# Reading a nanobody against peptide deformylase, one mutation at a time

The target is a bacterial peptide deformylase, the enzyme that trims the formyl group from the start of newly made proteins.

Target sequence: MRGLVVLTIVKYPESVLREKAVPVEKMDKKLDVLINDMADSMYENDGVGLAAPQVGISKQVIVLDIGHGLRSLYNPEIIEKSDEEESMEEGCLSLPEILVHVSRPSRIVVRGRNEYDKLVQVEAEGLLARVLQHEIDHLNGLLIVDFASSVARSFLKSKLKKLEKNL

Starting nanobody, the first parent: QVQLQESGGGLVQPGGSLRLSCAASGFTSSILAMRWYRQAPGEEREFVAFIEVSSGYTNYADSVKGRFTISRDNGKNTLYLQMNSLKPEDTAVYFCVATVSSLQLSWGQGTQVTVSS

Folding the sequences together gives this model.
Amino acid sequence: MRGLVVLTIVKYPESVLREKAVPVEKMDKKLDVLINDMADSMYENDGVGLAAPQVGISKQVIVLDIGHGLRSLYNPEIIEKSDEEESMEEGCLSLPEILVHVSRPSRIVVRGRNEYDKLVQVEAEGLLARVLQHEIDHLNGLLIVDFASSVARSFLKSKLKKLEKNL
Amino acid sequence: QVQLQESGGGLVQPGGSLRLSCAASGFTSSILAMRWYRQAPGEEREFVAFIEVSSGYTNYADSVKGRFTISRDNGKNTLYLQMNSLKPEDTAVYFCVATVSSLQLSWGQGTQVTVSS
């Protein structure tokens, strides 16, 4: 009987969140275990997406579930972006109690490999496009606070300082 | 912050019907999608049905397709699950869940559905 594994969610300002994640070279059992552990951790934390850097692993792996079941991608790359953008309020498991309005392309195409090691292209809009871009940003060391307006940054300063204190 | 409250659960005979309701309150304009999950004792939570607010797109678990219908009443911020042709294996606690703009889930407390003769 497989026990539940809930990985520790890495929090700002941990350095792994700012690293450029390393590509996965091959599909193997360790990758399978990672994907399952990330999915379990995402669900237990009420998230709709999770990237491997958020669990301390600097690899290009993401999982998500916007309501259609679990999806996973490794080595994802955004290959198309619409000129049209949409602003939405986003949160992040690695930034507790922080919400940021982030403007992003409303439609994208992502290329990557799925959990069956098949190369896939995902044409995404709406919530799927939003979550994919959020998770891929983590693979590039980007956090939602990087997109905050100057006004929003001034309100976030005390919350960010609180997170920076190792209490 | 979004609060969700389920109602409409109960005891029903096999072949019967129930309609679950989920009333949303609080910052309901943040709701992007809604879904139903269920959990039987000793089992993992199971996806049942999904609806995306802006598009109206719906999706269902294979085990309930053709029997269950998810819908929304925009005027009352209420999510529904019409459950027809109920079977003993549909016995579970049913949870209403919302995906909010913060890309996190907000859960209701659940309502018990029991299908037995």

Everything below, structures and outcomes alike, was computed from models and their interface scores; nothing was measured at the bench. Residues are numbered sequentially along each chain.

## 1. L103W

Where is the L103W variant predicted to land relative to the parent? Below it. Leu103 sits in CDR3, where its compact greasy side chain packs against the target's His134. Tryptophan is also hydrophobic but much larger, and the model can't settle on a position for it, so the contact with His134 is no longer dependable. A likely reason is size: this spot seems to suit a medium side chain better than a bulky one. The parent keeps Leu103.

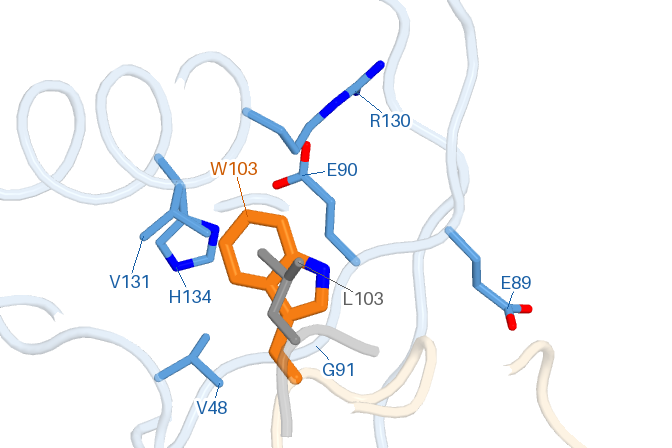
Close-up of L103W, with the target's Val48, Glu89, Glu90, Gly91, Arg130, Val131 and His134. In every panel, a dashed line is a polar contact in that particular model; only those that persist from model to model count as bonds in the text.

## 2. Y57S

Does the Y57S variant lose affinity for the deformylase? No, affinity is predicted to be preserved. Tyr57, in CDR2, lays its ring against the target's His68. Serine is small and polar, and it makes no lasting contact with the target. Losing an aromatic contact without a predicted penalty suggests that the tyrosine was contributing little, perhaps because it sits at the margin of the interface. The mutation is not carried forward, so Tyr57 stays.

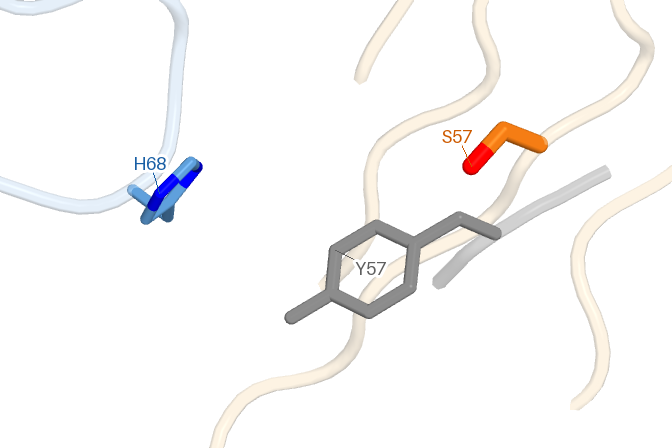
Close-up of Y57S, with the target's His68.

## 3. F50L

If F50L were the only difference from the parent, would binding remain the same? No, it would be expected to decrease. Phe50 is a CDR2 residue whose flat ring packs on the target's Ile66 and His68. Leucine is still hydrophobic, but it is smaller and has no ring, and the model finds no dependable placement for it. The inference is that greasiness alone isn't enough here, and that the breadth of an aromatic ring helps cover this patch. Phe50 remains in the parent.

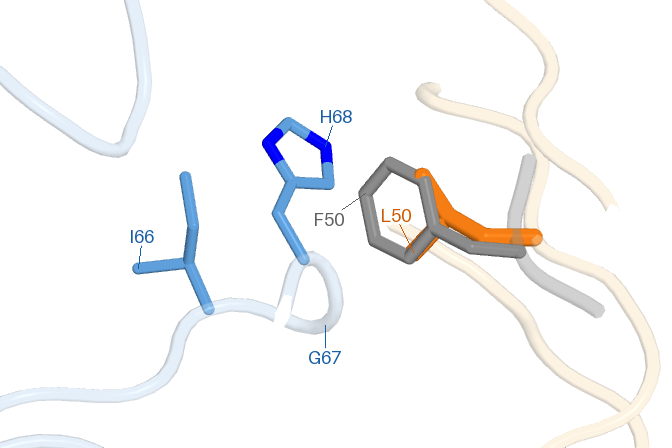
Close-up of F50L, with the target's Ile66, Gly67 and His68.

## 4. Y57L

Is binding impaired by Y57L? No, the prediction is that it's preserved. This design returns to CDR2 position 57, where the parent's Tyr57 packs on the target's His68. Leucine swaps the aromatic ring for a branched aliphatic chain and, like serine before it, holds no steady contact with the target. A polar and a greasy replacement therefore give the same result, which suggests that the position is tolerant. The parent is again unchanged.

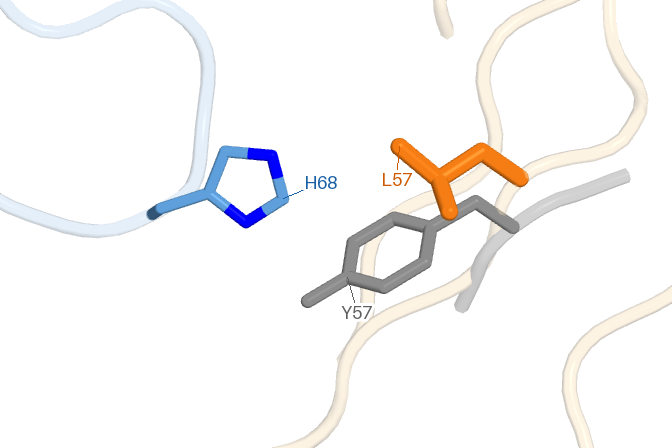
Close-up of Y57L, with the target's His68.

## 5. S55T, Y57T and V100L

Is the combined effect of S55T, Y57T and V100L on affinity positive, negative, or null? Positive, according to the prediction. Two of the mutations are in CDR2 and one is in CDR3. Ser55 and Val100 make no steady contact with the target before the change, and neither do Thr55 and Leu100 after it. Thr57 gives up the packing of Tyr57 on His68.

So the contacts don't explain the gain. Two other replacements of Tyr57 were neutral, which makes Y57T an unlikely sole source, but the three changes arrive together and the credit can't be divided. All three carry forward, and the new parent has Thr55, Thr57 and Leu100.

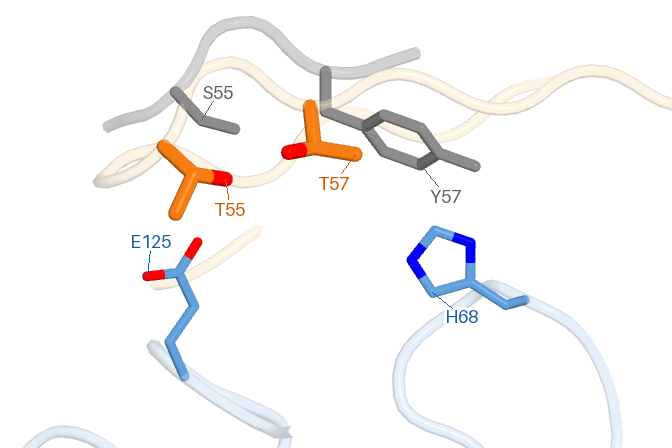
Close-up of S55T and Y57T, from the design that also carries V100L, with the target's His68 and Glu125.

## 6. T99V

How does T99V change affinity for the deformylase? It probably lowers it, by the model's estimate. Thr99, in CDR3, packs on the target's Leu127, and Val99 does the same. The two side chains are nearly the same size, but valine has no hydroxyl group. Nearby, Ser101 trades a hydrogen bond to the side chain of Glu89 for one to that residue's backbone, and Leu103 loses its packing on Glu90. Those shifts are modest, so the loss of polarity at position 99 is a plausible reason but not a proven one. Thr99 stays.

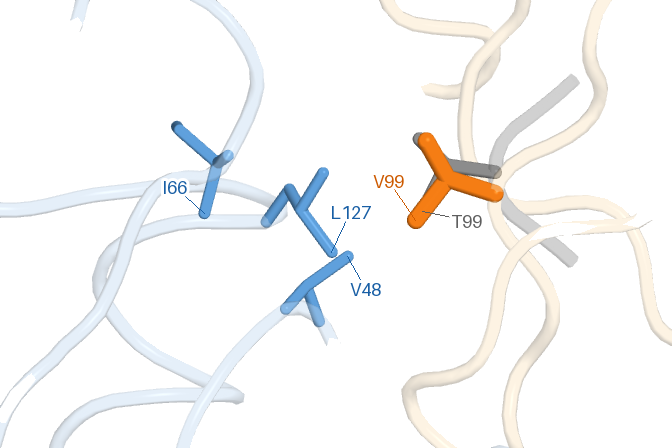
Close-up of T99V, with the target's Val48, Ile66 and Leu127.

## 7. T57S

Where would the T57S variant be expected to land relative to the parent? On par with it. Thr57 in CDR2 makes no steady contact with the target, and neither does Ser57. The mutation removes one methyl group and keeps the hydroxyl, a small change at a place that isn't touching anything on the enzyme. A neutral prediction fits that picture. The parent keeps Thr57.

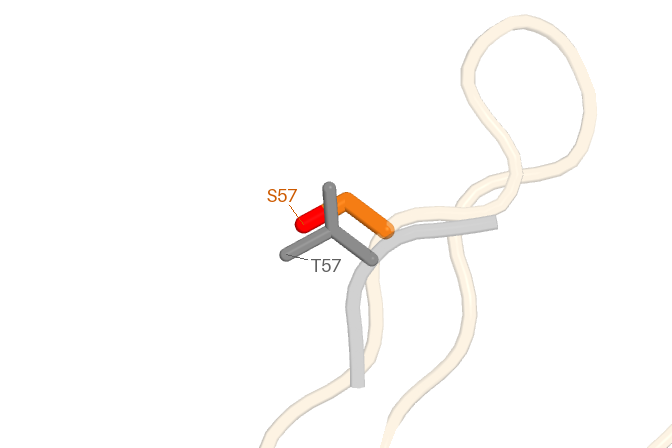
Close-up of T57S, where no target residue is close enough to be drawn.

## 8. Q104K

Does the Q104K variant lose affinity for the target? No, the model has it preserved. Gln104 is in CDR3 and packs on the target's Leu93. Lys104 packs there too, even though it replaces a neutral side chain with a positively charged one. Both are long and flexible, so the likely reason for the even result is that either can lie along Leu93. The added charge brings no predicted benefit, and Gln104 stays in the parent.

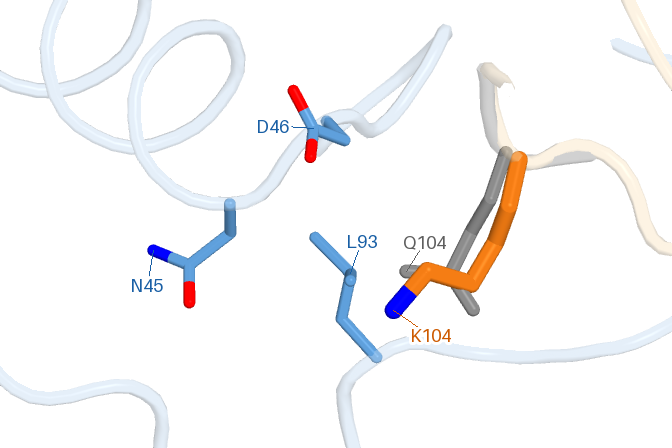
Close-up of Q104K, with the target's Asn45, Asp46 and Leu93.

## 9. S101K

If S101K were the only difference from the parent, would binding remain the same? No, it would be expected to decrease, and by a large margin. Ser101, in CDR3, packs on the target's Glu89 and hydrogen-bonds to it. Lys101 still packs on Glu89, but the hydrogen bond is gone.

On charge alone, a positive lysine beside a negative glutamate looks attractive, yet the prediction goes firmly the other way. The lost hydrogen bond may be part of the reason, though it hardly seems enough to explain so large a drop. Ser101 stays.

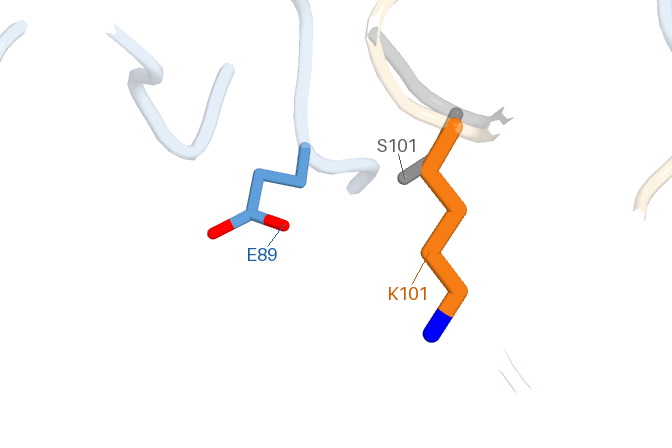
Close-up of S101K, with the target's Glu89.

## 10. M34N

Is binding impaired by M34N? Not at all; it's predicted to be enhanced. Met34 lies in CDR1 and makes no steady contact with the target, and Asn34 makes none either. The change replaces a long, greasy side chain with a shorter, polar one. The only recorded shift at the interface is a loss, as Leu103 no longer packs on Glu90. The contacts therefore don't account for the gain, and any effect may be indirect, through the nanobody itself. Asn34 joins the parent.

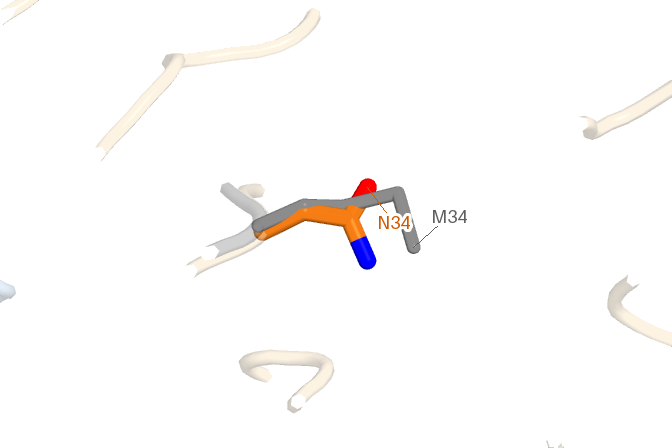
Close-up of M34N, where no target residue is close enough to be drawn.

## 11. T57S, with Asn34 in place

Is the effect of T57S on affinity positive, negative, or null in the new parent? Null, as far as the model can tell. The mutation has been seen before, but the background now includes Asn34. Neither Thr57 nor Ser57 holds a steady contact with the enzyme, so a small trim at this CDR2 position again has little to disturb. Thr57 stays.

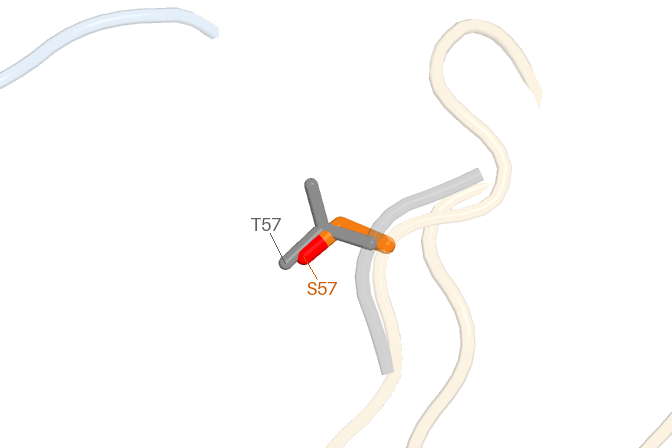
Close-up of T57S in the parent carrying Asn34, where no target residue is close enough to be drawn.

## 12. R35Y

How does R35Y change affinity for the deformylase? It probably lowers it, in the model's view. Arg35, in CDR1, does several jobs at once. It forms a salt bridge with the target's Asp65, hydrogen-bonds to the backbone of Asp65 and Ile66, and packs on Ile66 and Gly67. Tyr35 keeps the packing and the hydrogen bond to Ile66, but loses both links to Asp65. Phe50 also loses its packing on Gly67. The likely reason is charge, since tyrosine can't replace arginine's positive partner for Asp65. Arg35 stays.

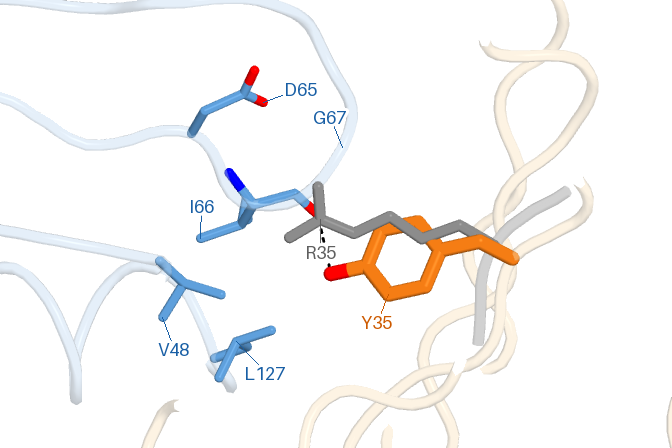
Close-up of R35Y, with the target's Val48, Asp65, Ile66, Gly67 and Leu127.

## 13. L32S, R35L and S101K

Where does the variant with L32S, R35L and S101K land relative to the parent? Far below it, by prediction. In the parent, Leu32 in CDR1 packs on the target's Met88, Arg35 holds Asp65, Ile66 and Gly67, and Ser101 in CDR3 packs on Glu89. None of the three replacements settles into a dependable position, so all of those contacts are in doubt.

S101K was costly by itself in an earlier parent, and here Arg35's charge is lost as well. How much each change contributes, L32S included, can't be separated. None is carried forward.

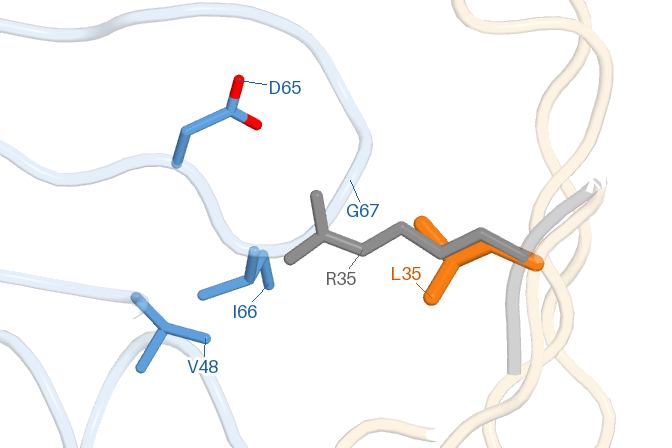
Close-up of R35L, from the design that also carries L32S and S101K, with the target's Val48, Asp65, Ile66 and Gly67.

## 14. T99V, with Asn34 in place

Does the T99V variant lose affinity for the target in this parent? Yes, a loss is predicted, as it was in the earlier background. Thr99 packs on the target's Leu127, while Val99 makes only light contact with Val48, Ile66 and Leu127. Valine is greasier than threonine and about as large, so added hydrophobicity doesn't help here. The repeated result strengthens the inference that threonine's hydroxyl matters, although the contacts don't show how. Thr99 stays.

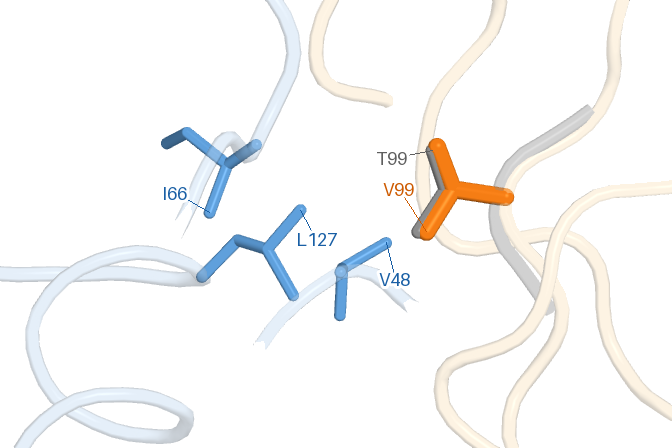
Close-up of T99V in the parent carrying Asn34, with the target's Val48, Ile66 and Leu127.

## 15. E52Y

If E52Y were the only difference from the parent, would binding remain the same? No, it would be expected to decrease sharply. Glu52, in CDR2, hydrogen-bonds to the backbone of the target's Leu127 and packs on Leu127 and Gly126. Tyr52 packs on both of those and on Glu86 and Met88, and it hydrogen-bonds to Glu86.

Its neighbors rearrange too. Tyr37 and Phe47 gain contacts with Gly67 and His68, and Phe50 moves from Ile66 and Gly67 to Leu127. Meanwhile Arg35 loses its hydrogen bond to the backbone of Asp65. More contacts don't mean a better prediction here, and the lost bond from Glu52 to Leu127 is a likely part of the cost. Glu52 stays.

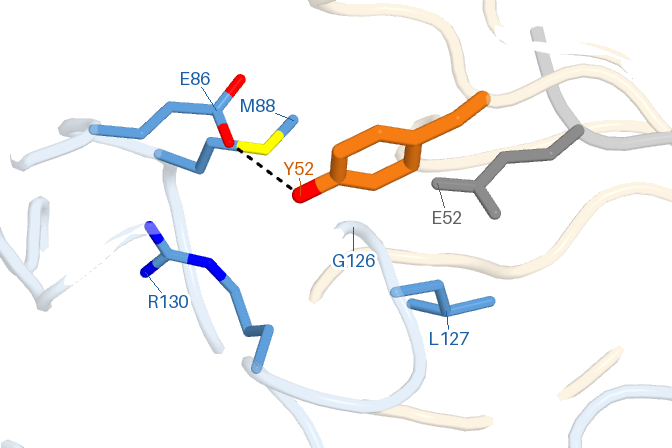
Close-up of E52Y, with the target's Glu86, Met88, Gly126, Leu127 and Arg130.

## 16. S101E

Is binding impaired by S101E? No, it's predicted to be preserved. Ser101 packs on the target's Glu89, and so does Glu101, although that puts two negative charges close together. Ser102 gains a backbone-to-backbone hydrogen bond with Gly91, while Glu52 loses its packing on Leu127. The new bond may offset the repulsion. Set beside the poor prediction for lysine, this result shows that simple charge matching doesn't describe position 101. The parent keeps Ser101.

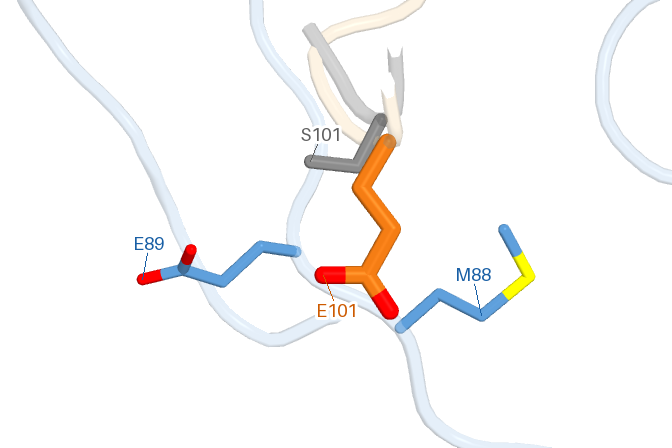
Close-up of S101E, with the target's Met88 and Glu89.

## 17. R35S

Is the effect of R35S on affinity positive, negative, or null? Negative, the model predicts. Ser35 hydrogen-bonds to the backbone of the target's Gly67 and packs on it, but it is too short and uncharged to replace arginine's salt bridge with Asp65. Tyr37 partly fills in, with hydrogen bonds to Asp65 and to the backbone of Gly69. Against that, Glu52 loses its contacts with Leu127, and Ser101 loses its packing on Glu89. As with tyrosine, the missing positive charge is the likely reason. Arg35 stays.

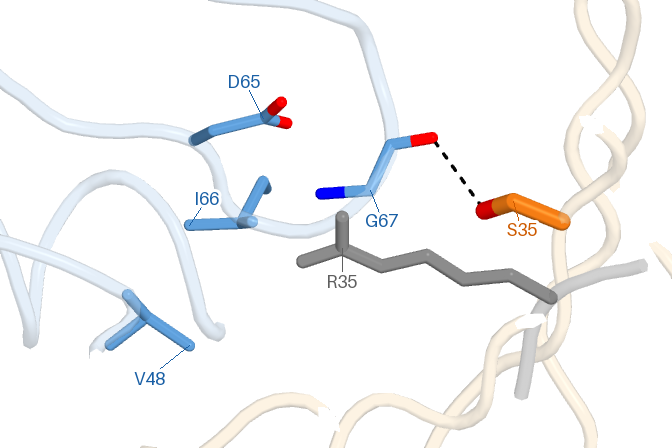
Close-up of R35S, with the target's Val48, Asp65, Ile66 and Gly67.

## 18. A33G

How does A33G change affinity for the deformylase? It probably raises it, by the model's reckoning. Ala33, in CDR1, only grazes the target's Leu127, and Gly33, with no side chain beyond a hydrogen, makes no steady contact. Elsewhere, Asn59 in CDR2 gains a hydrogen bond to the backbone of Gly67. That new bond may account for the gain, at the price of a very slight contact. Gly33 joins the parent.

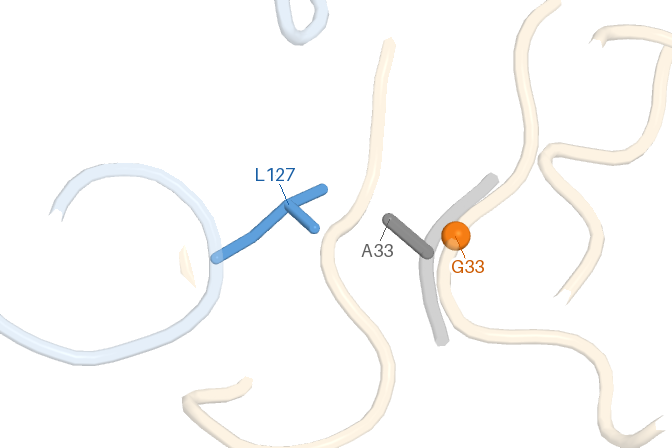
Close-up of A33G, with the target's Leu127.

## What this target wants from a binder

The best design overall is the one with A33G, which also carries M34N, S55T, Y57T and V100L. It is predicted to bind far better than the starting nanobody.

Final sequence: QVQLQESGGGLVQPGGSLRLSCAASGFTSSILGNRWYRQAPGEEREFVAFIEVSTGTTNYADSVKGRFTISRDNGKNTLYLQMNSLKPEDTAVYFCVATLSSLQLSWGQGTQVTVSS

The predictions favor keeping a positively charged arginine at position 35, within reach of the target's Asp65. Tyrosine and serine both fall short there, and leucine does so in a combined design. They favor a broad aromatic ring at position 50, over Ile66, Gly67 and His68, and a glutamate at position 52, bonded to the backbone of Leu127. In CDR3, they favor threonine at 99 against Leu127 and a mid-sized leucine at 103 beside His134.

Position 101 accepts serine or glutamate next to Glu89, but lysine is best avoided. Position 104 can be glutamine or lysine along Leu93, and position 57 tolerates a wide range of side chains. Leu32, Asn59, Leu105 and Trp107 also touch the target in the final model, but none was tested alone, so their importance is open.

Three of the five changes in the best design, at 34, 55 and 100, sit where no steady contact with the enzyme is seen, and the shares of S55T, Y57T and V100L remain unresolved. The predictions therefore favor protecting the few residues that hold the target and exploring the quieter positions around them, without assuming that a larger side chain or an extra contact will help.

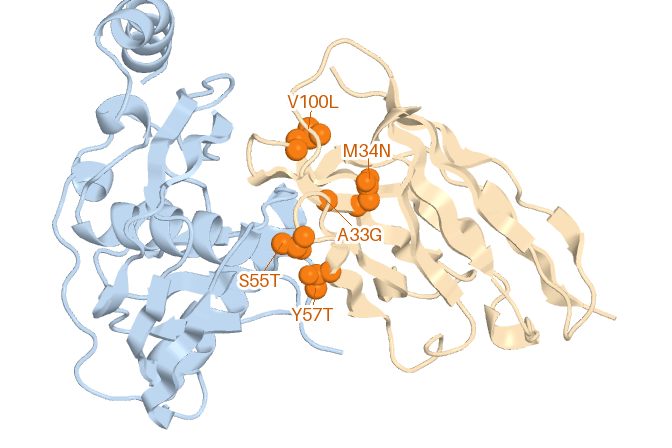
The whole final complex, with the target in pale blue, the nanobody in pale orange and the side chains that differ from the start as orange spheres.